Side-chain replacements in a minibinder against a peptidase S26 domain

The binder covered an exposed β-strand and the neighbouring strands and loops of its target, a peptidase S26 domain-containing protein from Chlamydomonadales. All structures and changes in binding were computed, not measured.

Target sequence: MSAGASWARYQQRFRDWMSAARTNTSTFLHTLSCFYVFSRYGLFVSKVTGPSMLPTFGGQGDFVIAEAVTPMWGQLKPGDVVICTRPVDPAESIIKRVVALEGEEVILYPDRESSEIRRVKVPAGHVWIQGDNLTQSLDSRQYGPVPRAMVRGRVVLQIFPKPGWVDNSIDAVRRW

Starting 64-residue binder: GHKVYLKPIELKTKKAIYNGNIMMDDDGRSMVFLEVDEDLSEEEFEYLLVLMKKEIKEFWEEIQ

Modelled complex:
């Protein structure tokens, strides 16, 4: 074998090695970046069970991804779906929708249980939460506004059974 | 918005009567909360959505 042919084989092996090293390094860096983002944004998976959020979430068990940054450091917005510590049992969590924020006044129209309009001002550091399924939800209608510190995460998207952003609001009226 | 209104509503389909609440604020942002016992079929939900949009529009006109 000529020296030129041997040298060409070494050069090819070196280029092949460098290409593999670059690919492995790139994969490693992408993996680290994903892990960093996941850990910094406080993402977690939660299973939603029970009827309190029907029809938004099925009563048969939905899986969602939530983030902890907005409840801790940011500002919640009306319509956000949140995972909270249950007021009666701190070891348990509930999933509800934010209806009103601090400083806002909730005006409750008469229903079967009350003949009078009720007005409740949401105090500083509190939010009004409510389940999408009224009959099967124990929420701020019964126990009042909840401290924001009890909000553990804001639900971002649903994974299963119907992947997508979490949104059940009827916003069509805004375009009228 | 400064105020958030919660009003009871009733939606009737061929299959069932559904009770609920409209949430609406001063800016016209709205949501509907329903009382349901079980998952709704896709067809039933689509019809309820039409009814919900009508109720939202009527309530917005009422509070103007």
């Amino acid at each position: 074998m000529s020296a030129g042919a041997s040298w060409a084989r070494y050069q090819q092996r070196f280029r092949d090695w460098m290409s593999a090293a670059r690919t492995n390094t790139s994969t490693f860096l992408h993996t680290l970046s994903c892990f960093y983002v996941f850990s910094r944004y406080g993402l977690f998976v939660s299973k939603v069970t029970g009827p309190s959020m029907l029809p938004t979430f099925g009563g048969q068990g939905d899986f969602v991804i939530a983030e902890a940054v907005t409840p801790m450091w940011g500002q919640l917005k009306p319509g956000d779906v949140v995972i909270c510590t249950r007021p009666v049992d701190p070891a348990e969590s509930i999933i509800k929708r934010v209806v009103a924020l601090e400083g806002e006044e909730v005006i409750l129209y008469p229903d079967r249980e009350s003949s009078e309009i009720r007005r409740v001002k949401v105090p500083a550091g509190h939010v009004w939460i409510q389940g999408d399924n009224l009959t099967q939800s124990l929420d701020s209608r019964q126990y009042g506004p909840v401290p924001r510190a009890m909000v553990r995460g804001r639900v971002v998207l649903q994974i299963f059974p119907k992947p997508g952003w979490v949104d059940n609001s009827i916003d069509a009226v805004r375009r009228w | 918005g400064h105020k958030v209104y919660l009003k009871p509503i009733e939606l009737k389909t061929k299959k069932a009567i559904y009770n609920g609440n409209i949430m609406m604020d001063d800016d016209g942002r709205s949501m509907v909360f329903l009382e349901v016992d079980e998952d709704l079929s896709e067809e039933e939900f689509e019809y309820l959505l039409v009814l919900m949009k009508k109720e939202i529009k009527e309530f917005w006109e009422e509070i103007q």

The binder's N-terminal segment paired through backbone hydrogen bonds with target E105, I107 and Y109. Its second and third strands lay against target R97, V99 and the loop around D132. Each variant was made from, and compared with, the best design so far, called the template.

1. Introduced into the starting binder, V4I, E35L, M52N and W60F were a large setback for predicted binding. Binder V4 had paired with the target strand and E35 had hydrogen-bonded to target T135, while the helix residues M52 and W60 had made little or no contact. The variant could not be placed reliably, so the cause remained unclear.

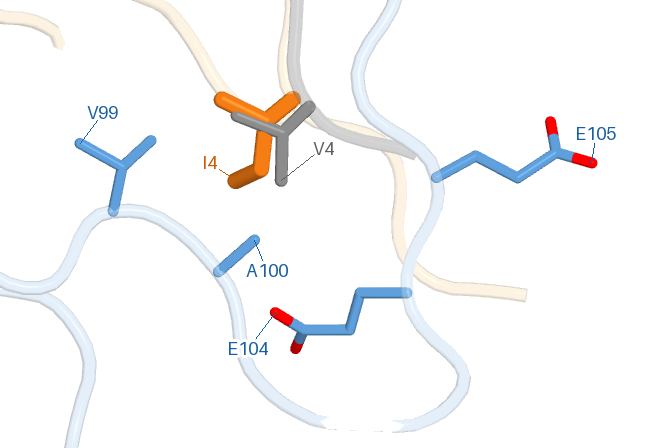
V4I beside target V99, A100, E104 and E105, with the old side chain gray, the new one orange and target residues blue. Dashes in these pictures mark polar contacts in a single prediction; only those that persist from model to model count as bonds in the text.

2. With L6K, R29T, M31L and V36D engineered into the binder, the target was predicted to find it a far looser partner. No dependable binding geometry emerged. Binder L6 had rested on target V106 and L108, and binder V36 on target L54 and N133, so placing charges against these largely nonpolar neighbours may have been costly.

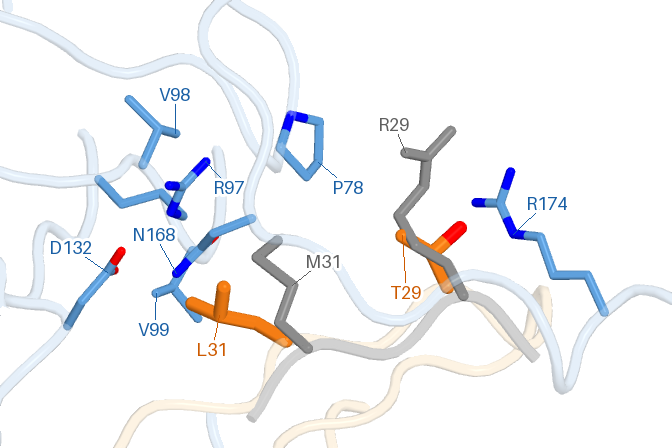
M31L and R29T, laid onto the earlier design's pose, near target P78, R97, V99 and R174.

3. After L6I, G28W, R29E and L34N, the binder was expected to bind about as before, and the template was retained. Binder I6 preserved the strand pairing, W28 reached target I170 and R174, and N34 hydrogen-bonded to target L134 and T135. The binder shifted, however, and its M31 and F33 left target R97, so gains and losses may have cancelled.

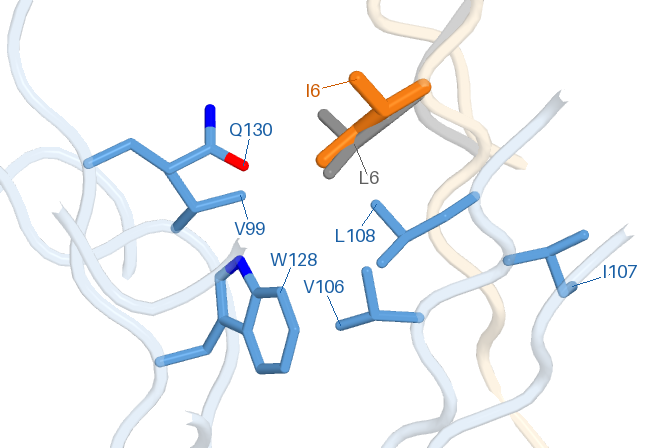
L6I among target V106, I107, L108 and Q130.

4. Together, P8D, M31I, D37E and E61M were a major setback for modelled binding. Binder P8 had sat against target Y109, P110 and D111, and binder M31 against target G79 and R97. An aspartate near target D111 could have been repelled, although the variant's placement was too uncertain to show this.

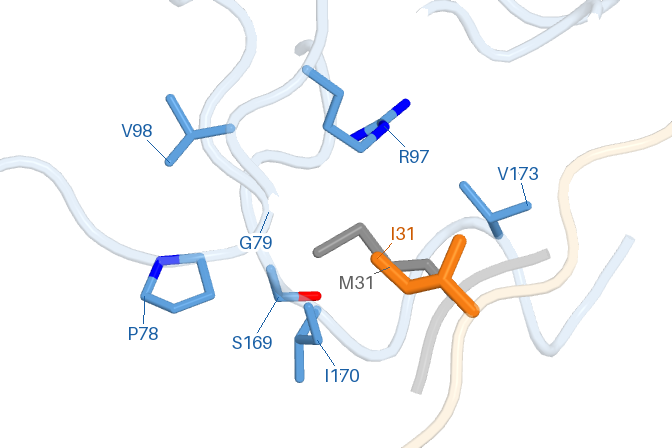
M31I near target G79, R97 and I170.

5. With E35S alone, the binder became a tighter predicted partner for the target, and this variant became the template. The glutamate had contacted target L134 and hydrogen-bonded to T135, whereas serine simply rested against T135. Losing contacts did not explain the gain, but a small, uncharged residue may have fitted more easily beside this target loop.

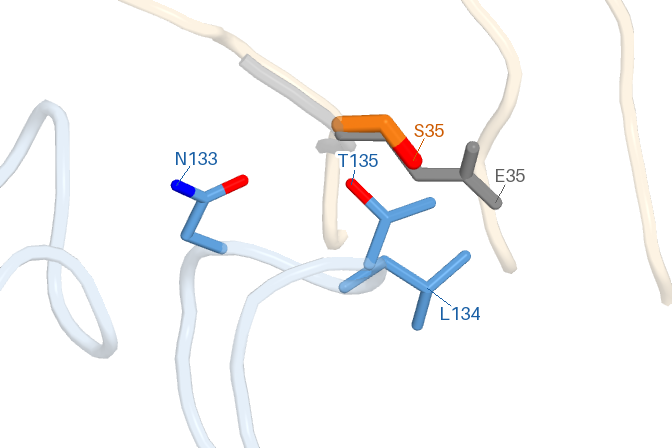
E35S beside target N133, L134 and T135.

6. After V4I, L6V, N21H and S30A, the binder was predicted to bind tighter, and all four were carried forward. The larger binder I4 reached target P78 and V99, while the smaller V6 kept target L108 and exchanged V106 and W128 for Q130. Binder H21 added contact with target D132. As the binder shifted, its M23 gained target P78 and its F33 lost target V99, Q130 and G131. Isoleucine and valine both suit β-strands, but no single replacement could be credited.

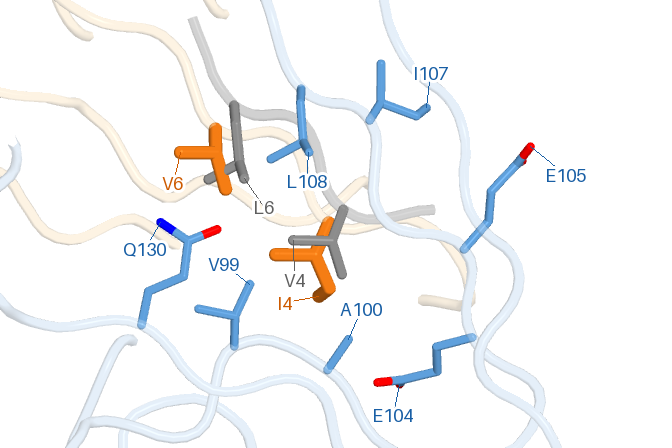
V4I and L6V against target V99, A100, L108 and Q130.

7. Introduced into the new template, I4V, L34Y, I56R and I63A set predicted binding back severely. The variant had no well-defined position on the target. Shortening binder I4 may have weakened its nonpolar contacts, and I56R put a charge where isoleucine had lain against target W176.

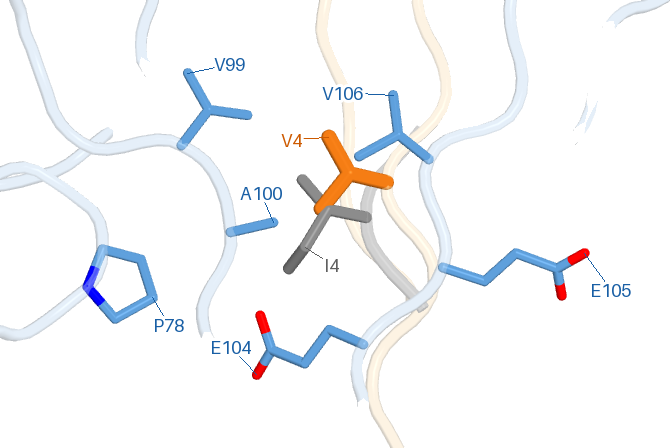
I4V near target P78, V99 and A100.

8. Once V6I, K7I, R29I and K53I were built in, the target was expected to find the binder a much looser partner. Binder K7, R29 and K53 had touched target Y109, D171 and W176, respectively. Each lost a flexible, positive side chain, but without a trustworthy model of the complex the contacts offered no firm explanation.

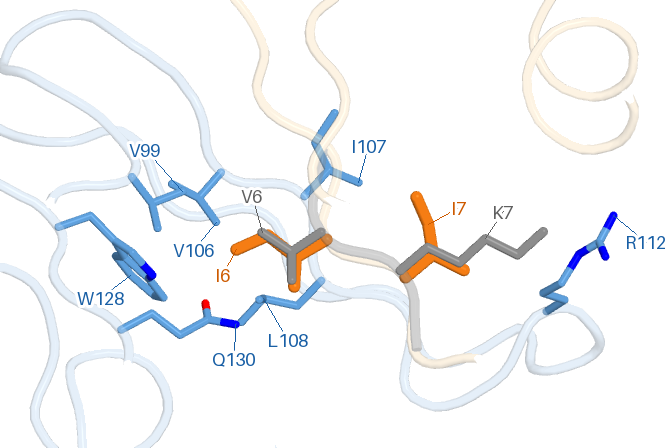
V6I and K7I near target V106, I107, L108 and R112.

9. After D27W, A30V, F33Y and L34M, the binder was computed to bind far more loosely. Binder F33 had lain against target R97 and D132, whereas tyrosine hydrogen-bonded to target N133 instead. The binder moved, its I4 and M23 losing target P78 and its H21 losing target D132. The added hydroxyl may have been hard to accommodate in the ring's original site.

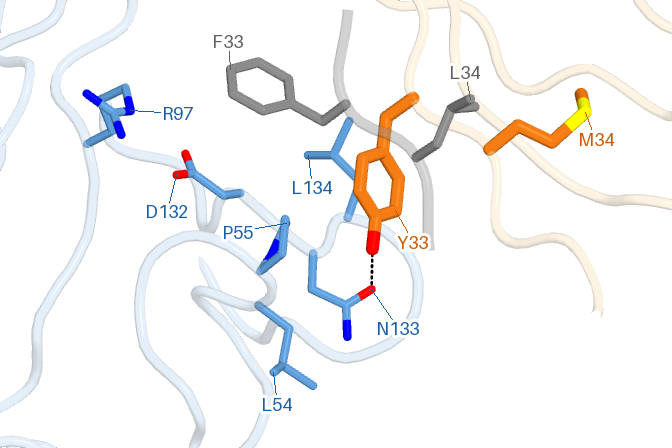
F33Y and L34M near target P55, R97, D132 and N133.

10. In combination, I4K, K7I, M23Y and D27N were a large setback for computed binding. Binder I4 and M23 had shared the nonpolar patch at target P78 and V99. A charged lysine and a bulky tyrosine plausibly suited it poorly, though no reliable arrangement of the complex was obtained.

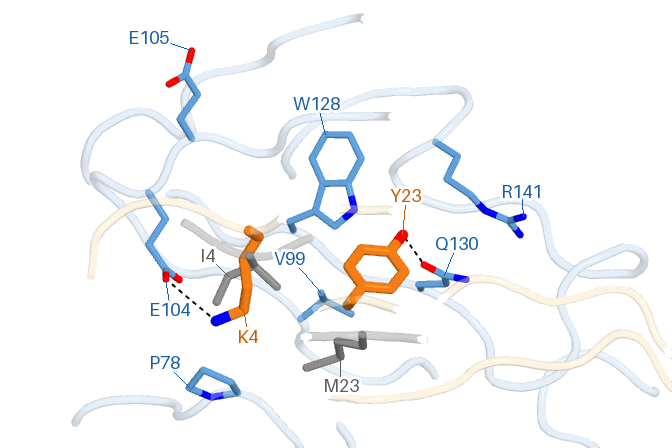
I4K and M23Y near target P78, V99, E104 and Q130.

11. Engineered with G1S, I4V, V6I and S35E, the binder was a far looser predicted partner. Binder S1 and E35 formed hydrogen bonds to target G103 and T135, respectively, and I6 added target V99 and V106. However, binder V4 lost target P78 and A100, and in the shifted complex binder M23 left target P78 and M31 left target R97. The new contacts apparently did not compensate.

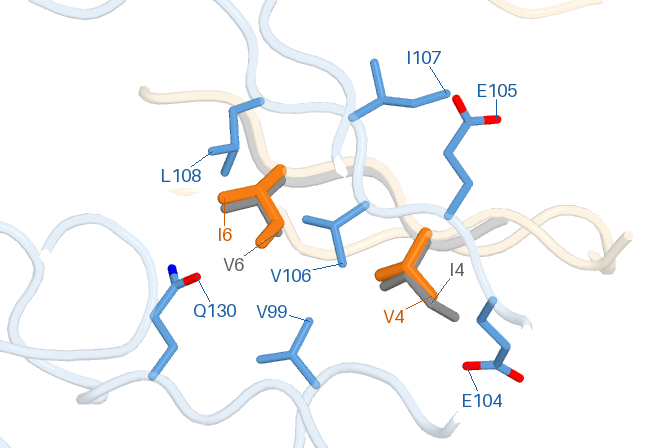
V6I and I4V against target V99, V106, L108 and Q130.

12. After H2R, L34V, V36T and D37E, the binder was expected to bind tighter, and this variant became the template. Binder R2 kept the backbone bond to target E105, lay against P78 and formed salt bridges with E104 and D171. Binder E37 gained target L54, while V34 and T36 only grazed the surface. A long, positive side chain between acidic residues was the likeliest explanation, although H2R was not tested alone.

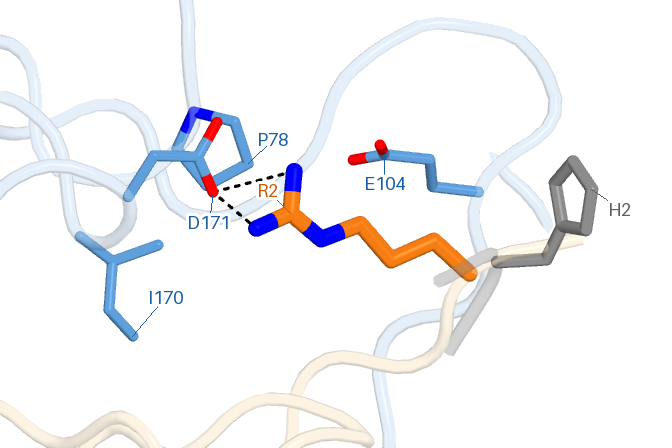
H2R among target P78, E104, I170 and D171.

13. Introduced by itself, F59I was a setback for predicted binding. F59, on the binder's helix, had leaned on target Y109, whereas isoleucine made no lasting contact. Binder Y5 picked up target Y109, but this apparently did not make up for the lost packing between the original aromatic rings.

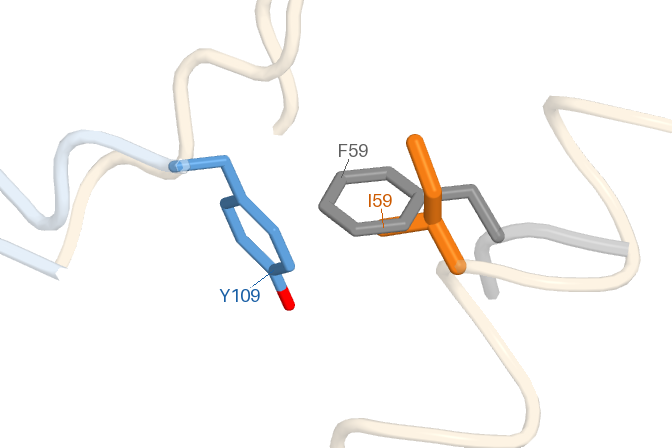
F59I beside target Y109.

14. With I4A, H21L, T36M and W60E in place, the target was predicted to find the binder a much weaker partner. Binder A4 kept the strand pairing but no longer reached target P78, V99 or A100. Binder L21 retained target L134 but lacked histidine's hydrogen bond to the backbone of target D132. Either loss could have mattered, and strand pairing alone appeared insufficient.

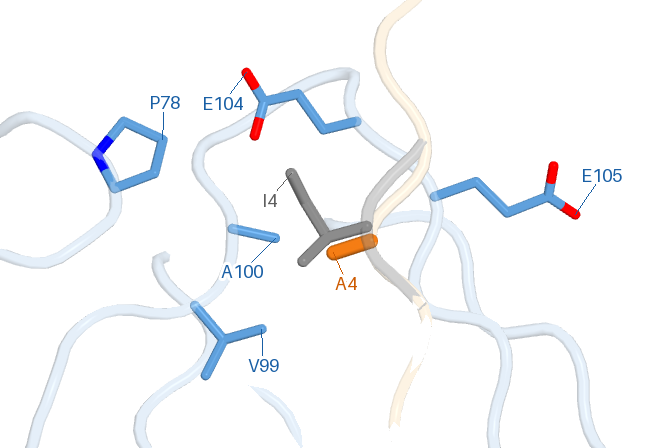
I4A near target P78, V99 and A100.

15. After I4L, A30V, F33W and E62D, modelled binding was far looser. Binder L4 kept target V99 but lost P78 and A100, and the larger W33 met target N133 instead of R97 and D132. The binder shifted and formed new hydrogen bonds, including one from its V30 backbone to target R174, but its H21 left target D132. Side-chain shape, beyond nonpolar character, seemed to matter.

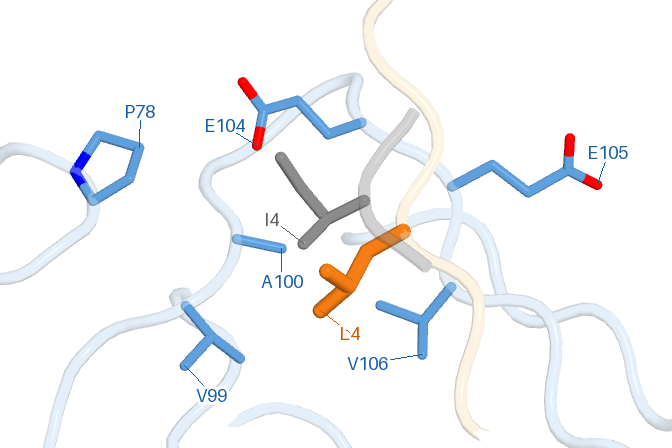
I4L near target P78, V99, A100 and V106.

16. Introduced together, R2E, A30V, F33R and K53R were a severe setback for predicted binding. Reversing the charge at binder position 2 removed the salt bridges to target E104 and D171, and binder R53 lost target W176. Binder R33 formed a salt bridge with target D132 but sat near the positive R97, while binder H21 lost its hold on D132. Mismatched charges probably contributed.

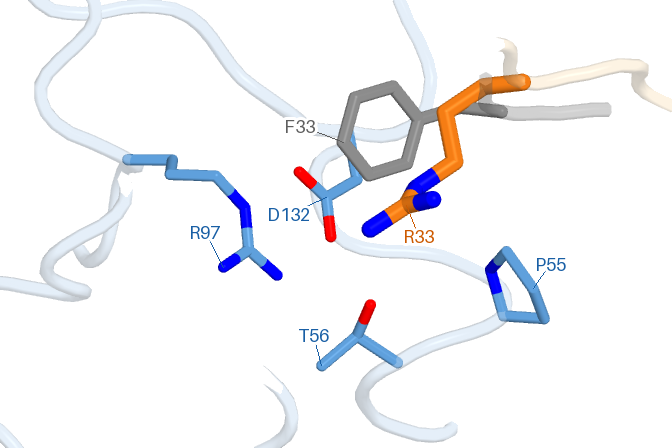
F33R among target P55, T56, R97 and D132.

17. With K7L, S35A, T36K and K53I engineered in, the target was expected to find the binder an essentially unchanged partner, and the template was kept. Binder L7 and I53 preserved the lysines' contacts with target Y109 and W176, suggesting that these did not require charge. Binder A35 touched target N133 without serine's hydrogen bond. A new salt bridge from binder E55 to target R112 may have offset packing lost by binder I4 and M31.

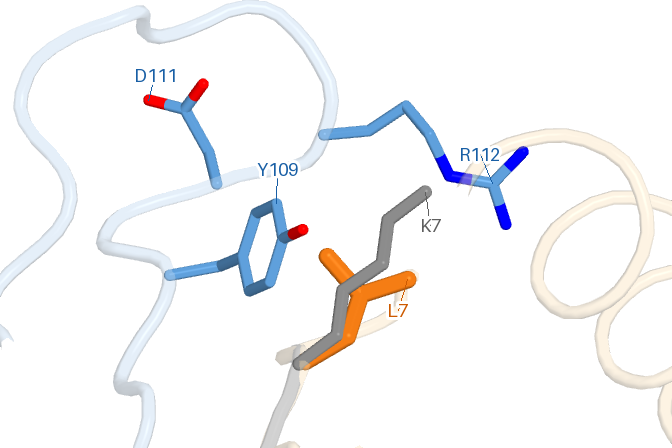
K7L beside target Y109, D111 and R112.

The best design was variant 12, which carried H2R, V4I, L6V, N21H, S30A, L34V, E35S, V36T and D37E. Its predicted binding was far better than that of the starting binder, and its interface was modelled with confidence.

Final sequence: GRKIYVKPIELKTKKAIYNGHIMMDDDGRAMVFVSTEEDLSEEEFEYLLVLMKKEIKEFWEEIQ

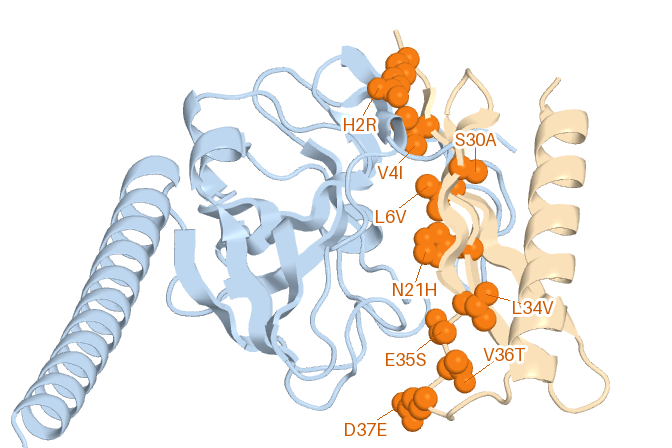
The final complex, with the target pale blue, the binder pale orange and side chains that differ from the start as orange spheres.

The predictions favored a binder strand paired with target E105, I107 and Y109 and supported by closely fitting side chains. Along it, they favored arginine at position 2 between target E104 and D171, isoleucine at 4 on target P78, V99 and A100, and a compact nonpolar residue at 6 against target L108. Elsewhere in the binder, the preferred arrangement had histidine at 21 bonded to the target D132 backbone, methionines at 23 and 31 on target P78 and R97, phenylalanine at 33 against target R97 and D132, a small uncharged residue at 35, and an aromatic ring at 59 on target Y109.

The predictions disfavored variants with lysine at binder position 4 or 6, an acid at 2 or 8, or any replacement of F33 or of I4 once it was established, even when new hydrogen bonds formed. Only positions 35 and 59 were tested singly, so the other preferences remained inferences from contacts and combined replacements.